Nanobody mutations against a fungal 4'-phosphopantetheinyl transferase

An arginine on a beta strand marks this site on the target, a 4'-phosphopantetheinyl transferase from Agaricomycetes. The binder is a nanobody, with residues numbered sequentially rather than by an antibody scheme. Nothing here was measured: all structures and effects on binding are a model's predictions.

Target sequence: MIHGLGTDIVRLSRIVGIVERRGIDSFAKKILSTEELPHFQATPHTKALRVRFLAVRWAVKEAAYKALYPTLKPTWGDLTFYPLHALHTGSKPQLVLRTEDAGEFGELHSSVSHDGDYVLASVIATKKPS

Starting binder: QVQLQESGGGLVQPGGSLRLSCAASGSISNVLGMGWYRQTPGNQRELVATITRDGSTNYADSLKGRFTISRENAENTVYLQMNSLKPEDTAIYYCKYAILIRINFLRDYWGQGTQVTVSS

Folding the sequences together gives this model.
């Protein structure tokens, strides 16, 4: 049974703007979890790939928040979106929430799509089995 | 229910070494990561080192080279080798395990802490 649904759409150019204003490392530290940040920092990538990595995590975490609110109110750092490596395209994504109590939620199902300048993320939160 | 038990702390002279260990009691599976943190009075708990299931490690910048984290997969045991200890390393050291409690949900479990004191 679906207990929550969230969607978010973001333009890559919006993320570029944030990165230019704040610096890419400062922005990454704000939105990435402790699991995500070392992978982002250690792997040499083009600016375009780094921006996409951030945009995907922005969109999926916004969608996750909407799917879980108001029962849970995760912060950016509470959420990790796998796979962490940019080269694992096509793998089924896994969204993991760090929390002391998952409440009545069973599973989180996420999907991300992008076309041109846009990234779309959807998150479904299911009810815990009885 | 997961309970963590640290060992290996104590009093040591500057330049000395200690090896901390942390083992879980109870039923334990789906451990995604393990780590060590430390805390001095009046301060927030700070990262020392983490290690993931796949063996990737991360260290606080100031401690790299002196401290080494490792794990024993069969027992879900994590170790912290501390070399060249300095008085500023004096703290309570806590282990932390990050465990999946549901398919998409991760919970942190903390040990009780072990005192490390570095003094002349």
């Amino acid at each position: 049974m679906i207990h929550g649904l969230g969607t978010d759409i973001v333009r890559l150019s919006r993320i570029v703007g944030i990165v230019e204003r704040r610096g890419i490392d400062s922005f990454a530290k704000k939105i990435l979890s402790t699991e995500e940040l070392p992978h982002f920092q250690a792997t040499p990538h083009t600016k375009a790939l780094r921006v996409r990595f951030l945009a995907v995590r922005w969109a999926v975490k916004e969608a996750a928040y909407k799917a879980l609110y108001p029962t849970l109110k995760p912060t950016w750092g509470d959420l990790t979106f796998y796979p962490l490596h940019a080269l694992h395209t096509g793998s089924k994504p896994q969204l993991v929430l760090r929390t002391e109590d998952a409440g009545e939620f069973g599973e989180l199902h996420s999907s991300v799509s992008h076309d041109g300048d846009y990234v779309l993320a959807s998150v479904i939160a299911t009810k815990k089995p009885s | 229910q997961v309970q963590l038990q640290e060992s290996g702390g104590g009093l040591v002279q500057p330049g000395g070494s200690l090896r901390l260990s942390c083992a879980a009691s109870g039923s334990i599976s789906n451990v995604l990561g393990m780590g060590w943190y430390r805390q001095t009075p009046g301060n927030q708990r700070e990262l020392v080192a983490t290690i993931t299931r796949d063996g990737s490690t991360n260290y606080a910048d100031s401690l790299k080279g002196r401290f080494t984290i490792s794990r024993e997969n069969a027992e879900n045991t994590v170790y912290l080798q501390m070399n060249s200890l300095k008085p500023e390393d004096t703290a309570i050291y806590y282990c932390k395990y990050a465990i999946l409690i549901r398919i998409n949900f991760l919970r942190d479990y903390w040990g009780q802490g072990t005192q490390v004191t570095v003094s002349s």

That arginine, target Arg98, forms a salt bridge with binder Asp108 and lies near the like charge of binder Lys96. The binder's CDR3 loop runs alongside, hydrogen bonding backbone to backbone with target Gln94, Leu97 and Thr99. The starting binder is the first running best, and each design is built on the running best and compared with it.

Q: What happens with Asn104Asp and Phe105Tyr in CDR3?

A: The pair is predicted to be severely damaging. Binder Asn104 hydrogen bonds to the backbone of target Leu95 and Leu108, while binder Phe105 nestles among target Leu97, Ala102, Phe105 and Leu108. The mutant has no reliable pose. Aspartate lacks the amide donor and tyrosine brings a hydroxyl to a greasy pocket, so either could be responsible.

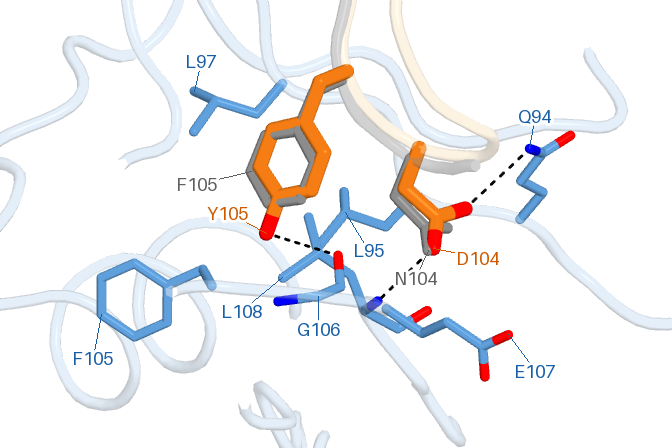
Asn104Asp and Phe105Tyr near target Leu95, Leu97 and Leu108, with old side chains gray, new ones orange and target residues blue. These views use one predicted model apiece and draw its polar contacts as dashes; the discussion ignores those that don't recur across predictions.

Q: How do Ile103Met and Asn104Arg in CDR3 fare?

A: They rank far worse. Binder Ile103 makes a backbone hydrogen bond to target Gln94, which methionine could in principle keep. Arginine may be too long for Asn104's place against target Glu107 and Leu108, but the model cannot dock the mutant with confidence.

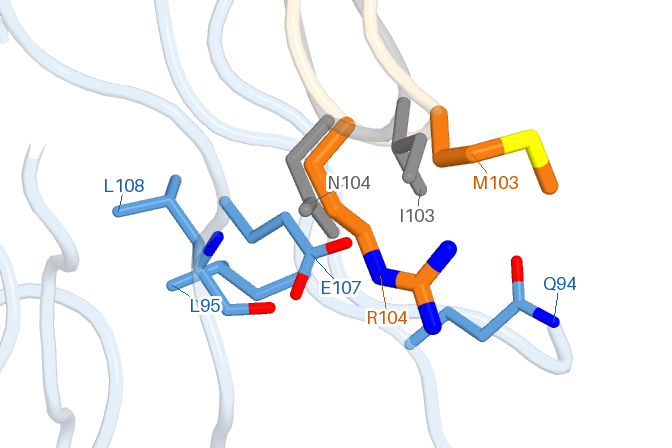
Ile103Met and Asn104Arg near target Gln94, Leu95 and Glu107.

Q: What do Arg102Ile and Phe105Leu do in CDR3?

A: This design underperforms badly in silico. Binder Arg102 only grazes target Ala102, Phe105, Gly106 and Lys128, whereas binder Phe105 occupies the hydrophobic pocket. Leucine may fill that space less well than a ring, though no dependable pose emerges to show it.

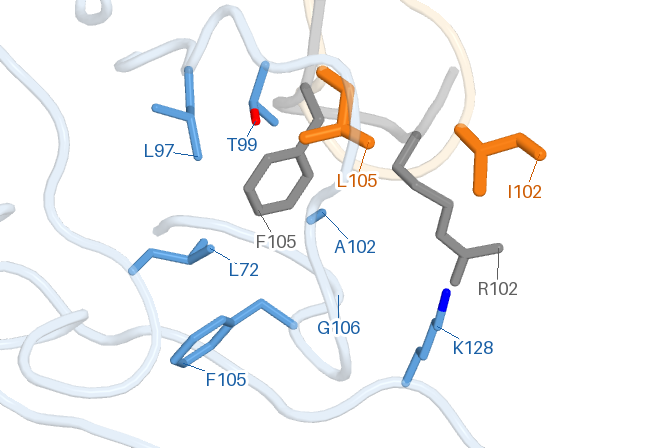
Arg102Ile and Phe105Leu near target Leu97, Phe105 and Lys128.

Q: And if Phe105Leu is paired with Arg102Gly?

A: The result is computed to be highly unfavorable, and the binder's placement is again uncertain. Suspicion falls on the shared loss of the aromatic ring beside target Leu97. Both designs also remove binder Arg102, however, so its light contacts or its influence on loop shape could matter.

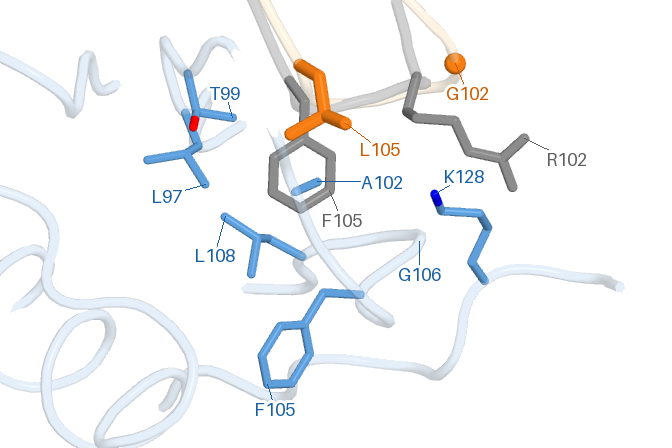
Arg102Gly and Phe105Leu near target Leu97, Ala102 and Phe105.

Q: What follows from Leu100Gly and Phe105Trp in CDR3?

A: The design ranks worse. Binder Leu100 brushes target Val96, and glycine removes that side chain while probably loosening the loop. Tryptophan enlarges the ring facing the target pocket. With no trustworthy pose, the loss cannot be assigned to either mutation.

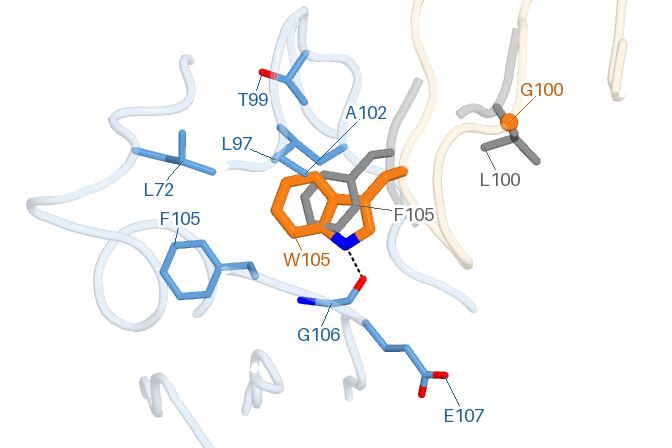
Leu100Gly and Phe105Trp near target Leu72, Leu97 and Phe105.

Q: How does the binder respond to Ile103Leu and Arg107Gly in CDR3?

A: They are predicted to destabilize the complex greatly. Leucine is a modest change beside target Gln94, but glycine removes binder Arg107's packing and salt bridge with target Glu100. That seems the likelier cause, although the new contacts cannot be established.

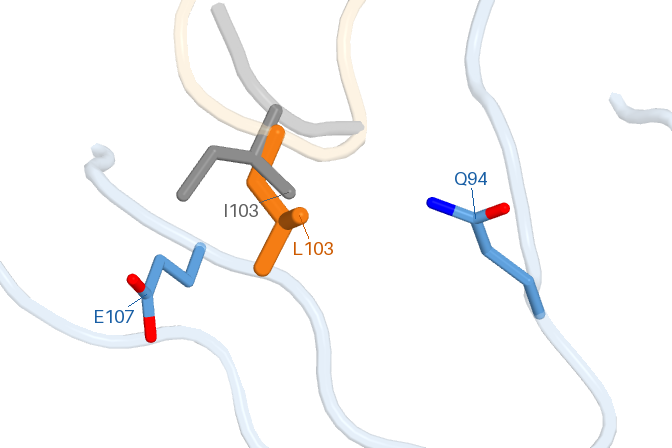
Ile103Leu near target Gln94 and Glu107.

Q: What does Leu106Met do by itself in CDR3?

A: It outperforms the running best in silico and replaces it. Like leucine, binder Met106 rests on target Val96 and Arg98 and pairs its backbone with Leu97 and Thr99. It also reaches target Glu35, so its flexible side chain may fit this particular pose better.

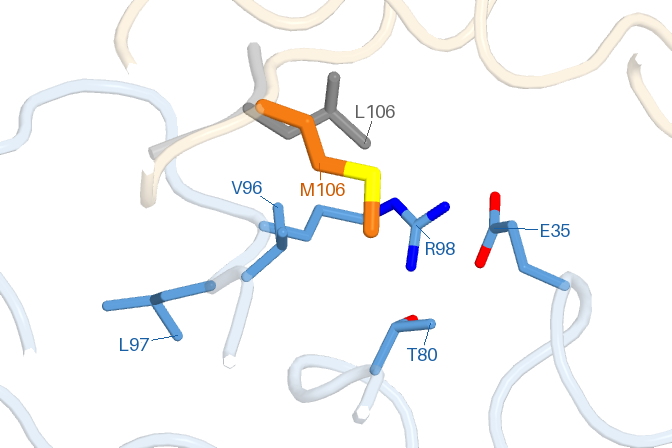
Leu106Met among target Glu35, Val96, Leu97 and Arg98.

Q: What is the effect of Thr57Ala in CDR2?

A: It is predicted to be tolerated, with about the same ranking. Binder Thr57 just skims target Pro38, and alanine makes no lasting contact, so little seems at stake. The running best is unchanged.

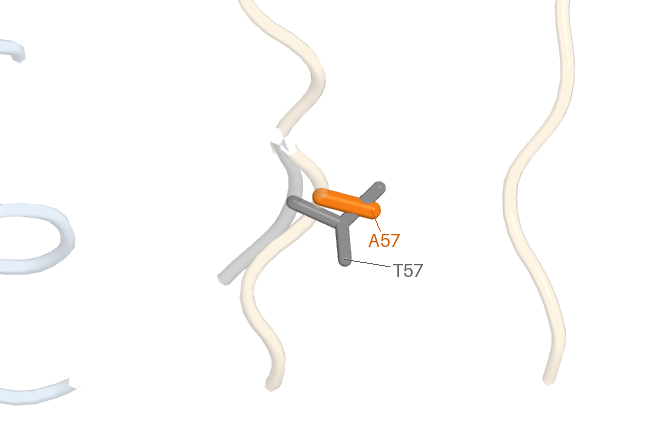
Thr57Ala, with the old binder laid onto the new pose and no target residue close enough to draw.

Q: How do Arg102Phe and Asn104Trp in CDR3 compare with the running best?

A: They rank far worse. In the running best, binder Arg102 hydrogen bonds to the backbone of target Phe105, despite the like charge of target Lys128 nearby, and binder Asn104 bonds to the target backbone too. No convincing pose forms with the two rings. Lost hydrogen bonds and crowding at position 104 are both plausible causes.

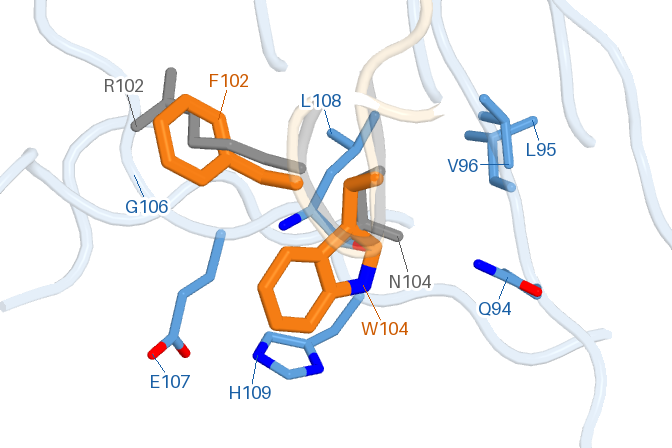
Arg102Phe and Asn104Trp near target Leu95, Gly106 and Leu108.

Q: What comes of Phe105Asn and Asp108Leu in CDR3?

A: The combination is computed to be very unfavorable. Polar asparagine replaces the ring lying against target Leu97, Ala102 and Phe105, and leucine cannot keep binder Asp108's salt bridge with target Arg98. The model settles on no clear arrangement, and the two losses cannot be separated.

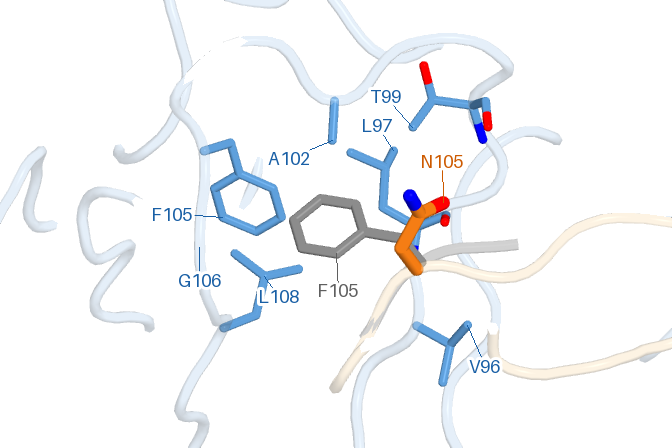
Phe105Asn near target Leu97, Ala102 and Phe105.

Q: What happens with Ser56Ala and Asn58Ala in CDR2?

A: The pair is predicted to be advantageous and joins the running best. Binder Ser56 only brushed target Pro38 and His39, whereas Ala56 sits against target His85. Binder Ala58 keeps asparagine's contact with Pro38 and adds His39. Elsewhere, binder framework residue Leu47 meets Pro38 and binder Lys96 forms a salt bridge with target Glu35, while Met106 loses touch with that glutamate. Small nonpolar side chains may let this face settle closer to the target helix.

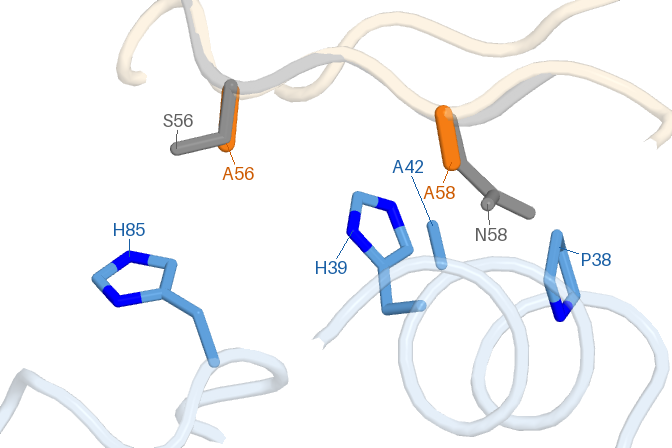
Ser56Ala and Asn58Ala near target Pro38, His39 and His85, with the old binder laid onto the new pose.

Q: What does Arg107Pro do in CDR3?

A: It is predicted to destabilize the complex severely. Binder Arg107 lies against target Glu100, forms a salt bridge with it and hydrogen bonds to its backbone. Proline keeps only faint contact with target Thr99 and Glu100. New contacts from binder Thr50 to target His39 and binder Phe105 to target Gly106 do not compensate. This lone mutation, together with the earlier glycine design, suggests that the arginine's hold on Glu100 matters, though proline may also strain the loop.

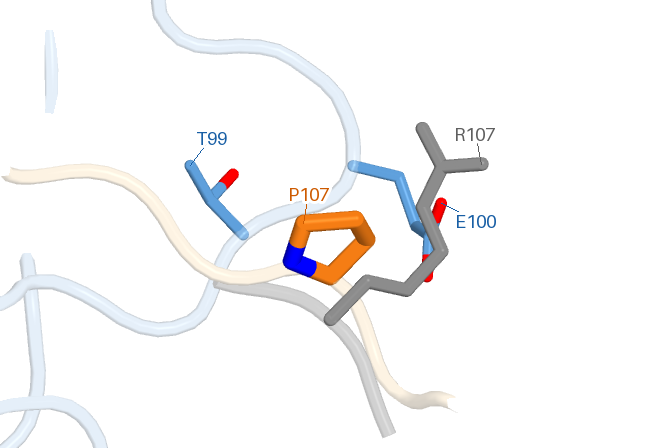
Arg107Pro beside target Thr99 and Glu100.

Q: How do Thr52Leu in CDR2 and Ile103Pro in CDR3 fare?

A: They rank better, and both are carried forward. Binder Leu52 keeps threonine's contact with target Leu84 and extends to His39. Binder Pro103 stays against target Glu107 but loses the backbone hydrogen bond to Gln94. Binder Thr50 gains a hydrogen bond to His39, and Met106 regains target Glu35. Broader hydrophobic contact or a stiffer loop could explain the gain.

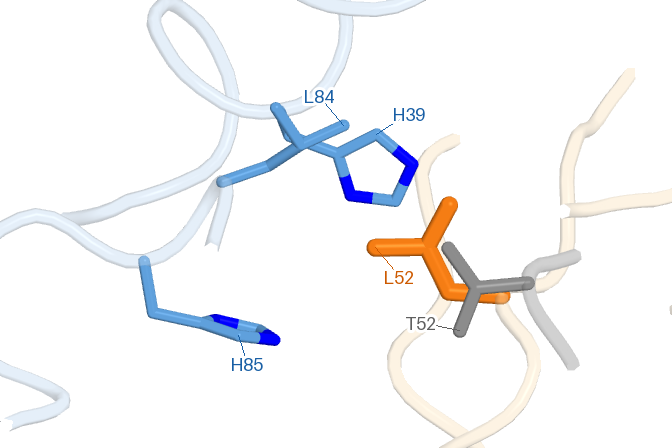
Thr52Leu near target His39, Leu84 and His85.

Q: What is the outcome of Gly33Ser in CDR1 with Asn104Ser in CDR3?

A: This design outperforms the running best in silico and takes its place. Binder Gly33 had no steady contact, but serine hydrogen bonds to target Glu35. Binder Ser104 gives up the bond to target Leu95 while keeping those to the backbone of Leu97 and Leu108. Binder Arg102, Phe105 and Met106 lose contacts with target Gly103, Leu108 and Glu35, respectively. The new CDR1 bond may outweigh these losses, and a small, neutral hydrogen bond donor appears sufficient at position 104.

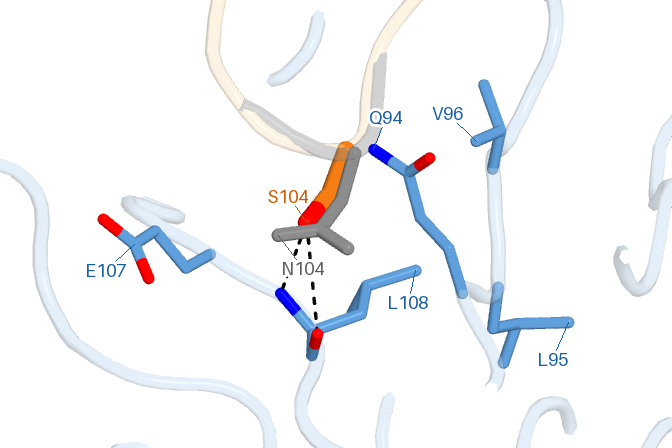
Asn104Ser near target Leu95, Glu107 and Leu108.

Q: What about Ser33His in CDR1 with Leu100Met in CDR3?

A: The pair is computed to be unfavorable. Binder His33 touches target Glu35 but hydrogen bonds to Tyr82 instead. Binder Leu100 now packs against target Val96, which methionine only grazes. Binder Leu32 picks up Val96 and Arg102 bonds to target Gly103, but these gains apparently fail to offset the lost Glu35 bond or the looser packing.

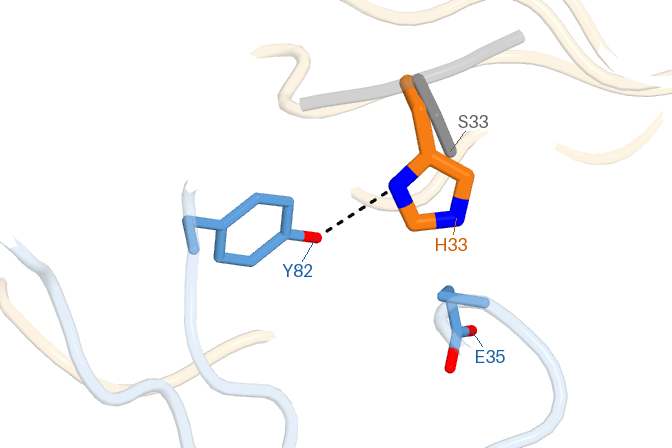
Ser33His beside target Glu35 and Tyr82.

Q: And if Leu100Met is paired with Thr50Tyr in CDR2?

A: That design also underperforms in silico. Binder Tyr50 leaves threonine's partner, target His39, to lie against Thr34 and Pro38 and bond to the Thr34 backbone. Despite some new contacts elsewhere, binder Leu32, Leu47 and Leu52 lose target Tyr82, Pro38 and Leu84, respectively, suggesting that the ring displaces this face. Binder Met100 keeps target Val96 here, but it appears in both weaker designs and cannot be cleared.

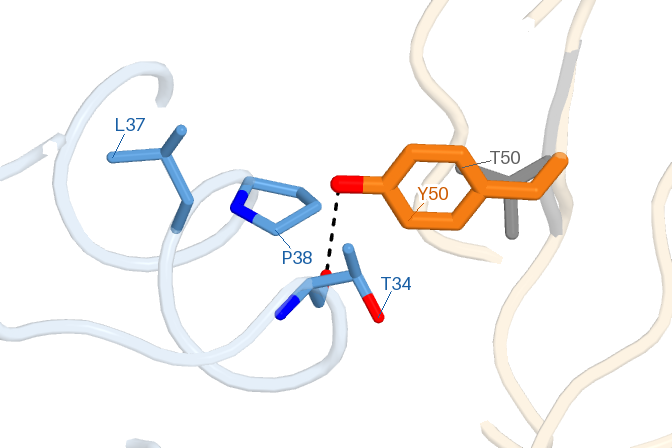
Thr50Tyr near target Thr34, Leu37 and Pro38, with the old binder laid onto the new pose.

Q: What results from Asp54Phe in CDR2 and Phe105Trp in CDR3?

A: The pair is computed to be about neutral, so the running best stays. Binder Phe54 trades aspartate's hydrogen bond and packing with target His85 for contact with His88. Binder Trp105 keeps the pocket contacts, extends to target Leu72, Thr99 and Leu108, and bonds to the Gly106 backbone. Tryptophan therefore can fit in the model, and a gain there might be masking a loss at His85.

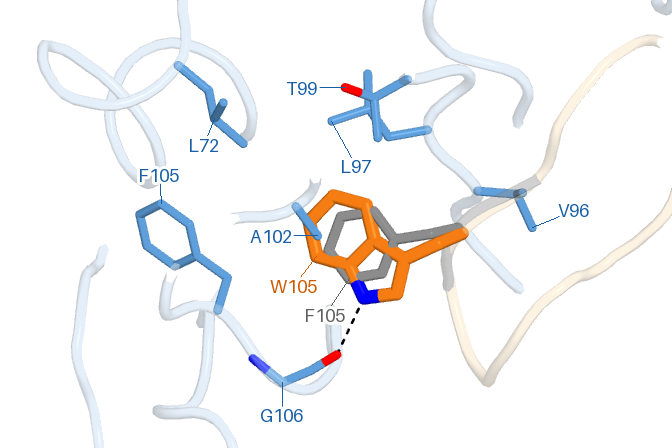
Phe105Trp among target Leu72, Leu97, Phe105 and Gly106.

Q: What does Met106Ser do in CDR3?

A: It ranks about the same and is not kept. Binder Ser106 loses the packing on target Val96 and Arg98 but retains the backbone pairing with Leu97 and Thr99. Binder Phe105 regains target Leu108, while binder Asp54 loses its hydrogen bond to target His85. Here the backbone seems to matter more than the side chain.

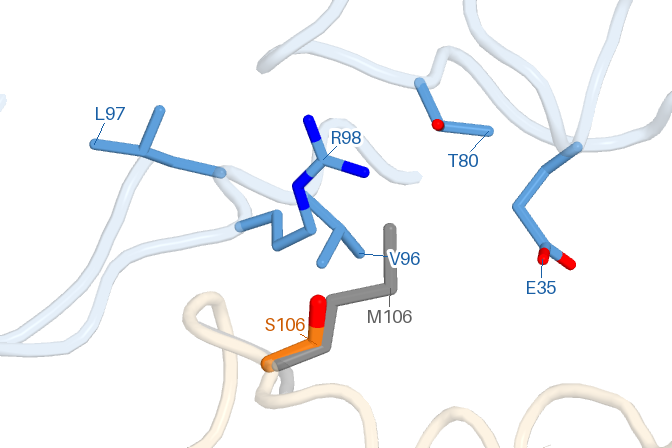
Met106Ser near target Val96, Leu97 and Arg98.

The overall best design carries Gly33Ser, Thr52Leu, Ser56Ala, Asn58Ala, Ile103Pro, Asn104Ser and Leu106Met. It ranks far better than the start, with a confidently predicted interface.

Final binder: QVQLQESGGGLVQPGGSLRLSCAASGSISNVLSMGWYRQTPGNQRELVATILRDGATAYADSLKGRFTISRENAENTVYLQMNSLKPEDTAIYYCKYAILIRPSFMRDYWGQGTQVTVSS

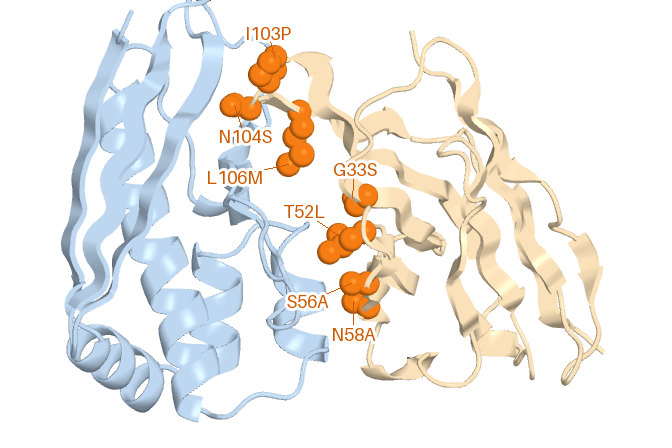
The whole final complex, with the target pale blue, the binder pale orange and side chains that differ from the start as orange spheres.

The predictions favor a CDR3 whose backbone pairs with target Leu97 and Thr99. They favor a small, neutral polar residue at binder position 104, phenylalanine or possibly tryptophan at 105 for the hydrophobic pocket, and arginine at 107 for target Glu100. Position 106 accepts methionine or serine. Binder Asp108 ends up near the like charge of target Glu35 without its Arg98 salt bridge, so that bridge appears dispensable.

On the neighboring patch, the predictions favor serine at binder position 33 and lysine at 96 facing target Glu35, with leucine at 52 and alanines at 56 and 58 against target Pro38, His39, Leu84 and His85. The clearest thing to avoid is losing binder Arg107. Charged or bulky residues at 104, nonaromatic residues or tyrosine at 105, large rings at 33 or 50, and replacements for Arg102 or Leu100 also look risky, though each was tried only alongside another mutation.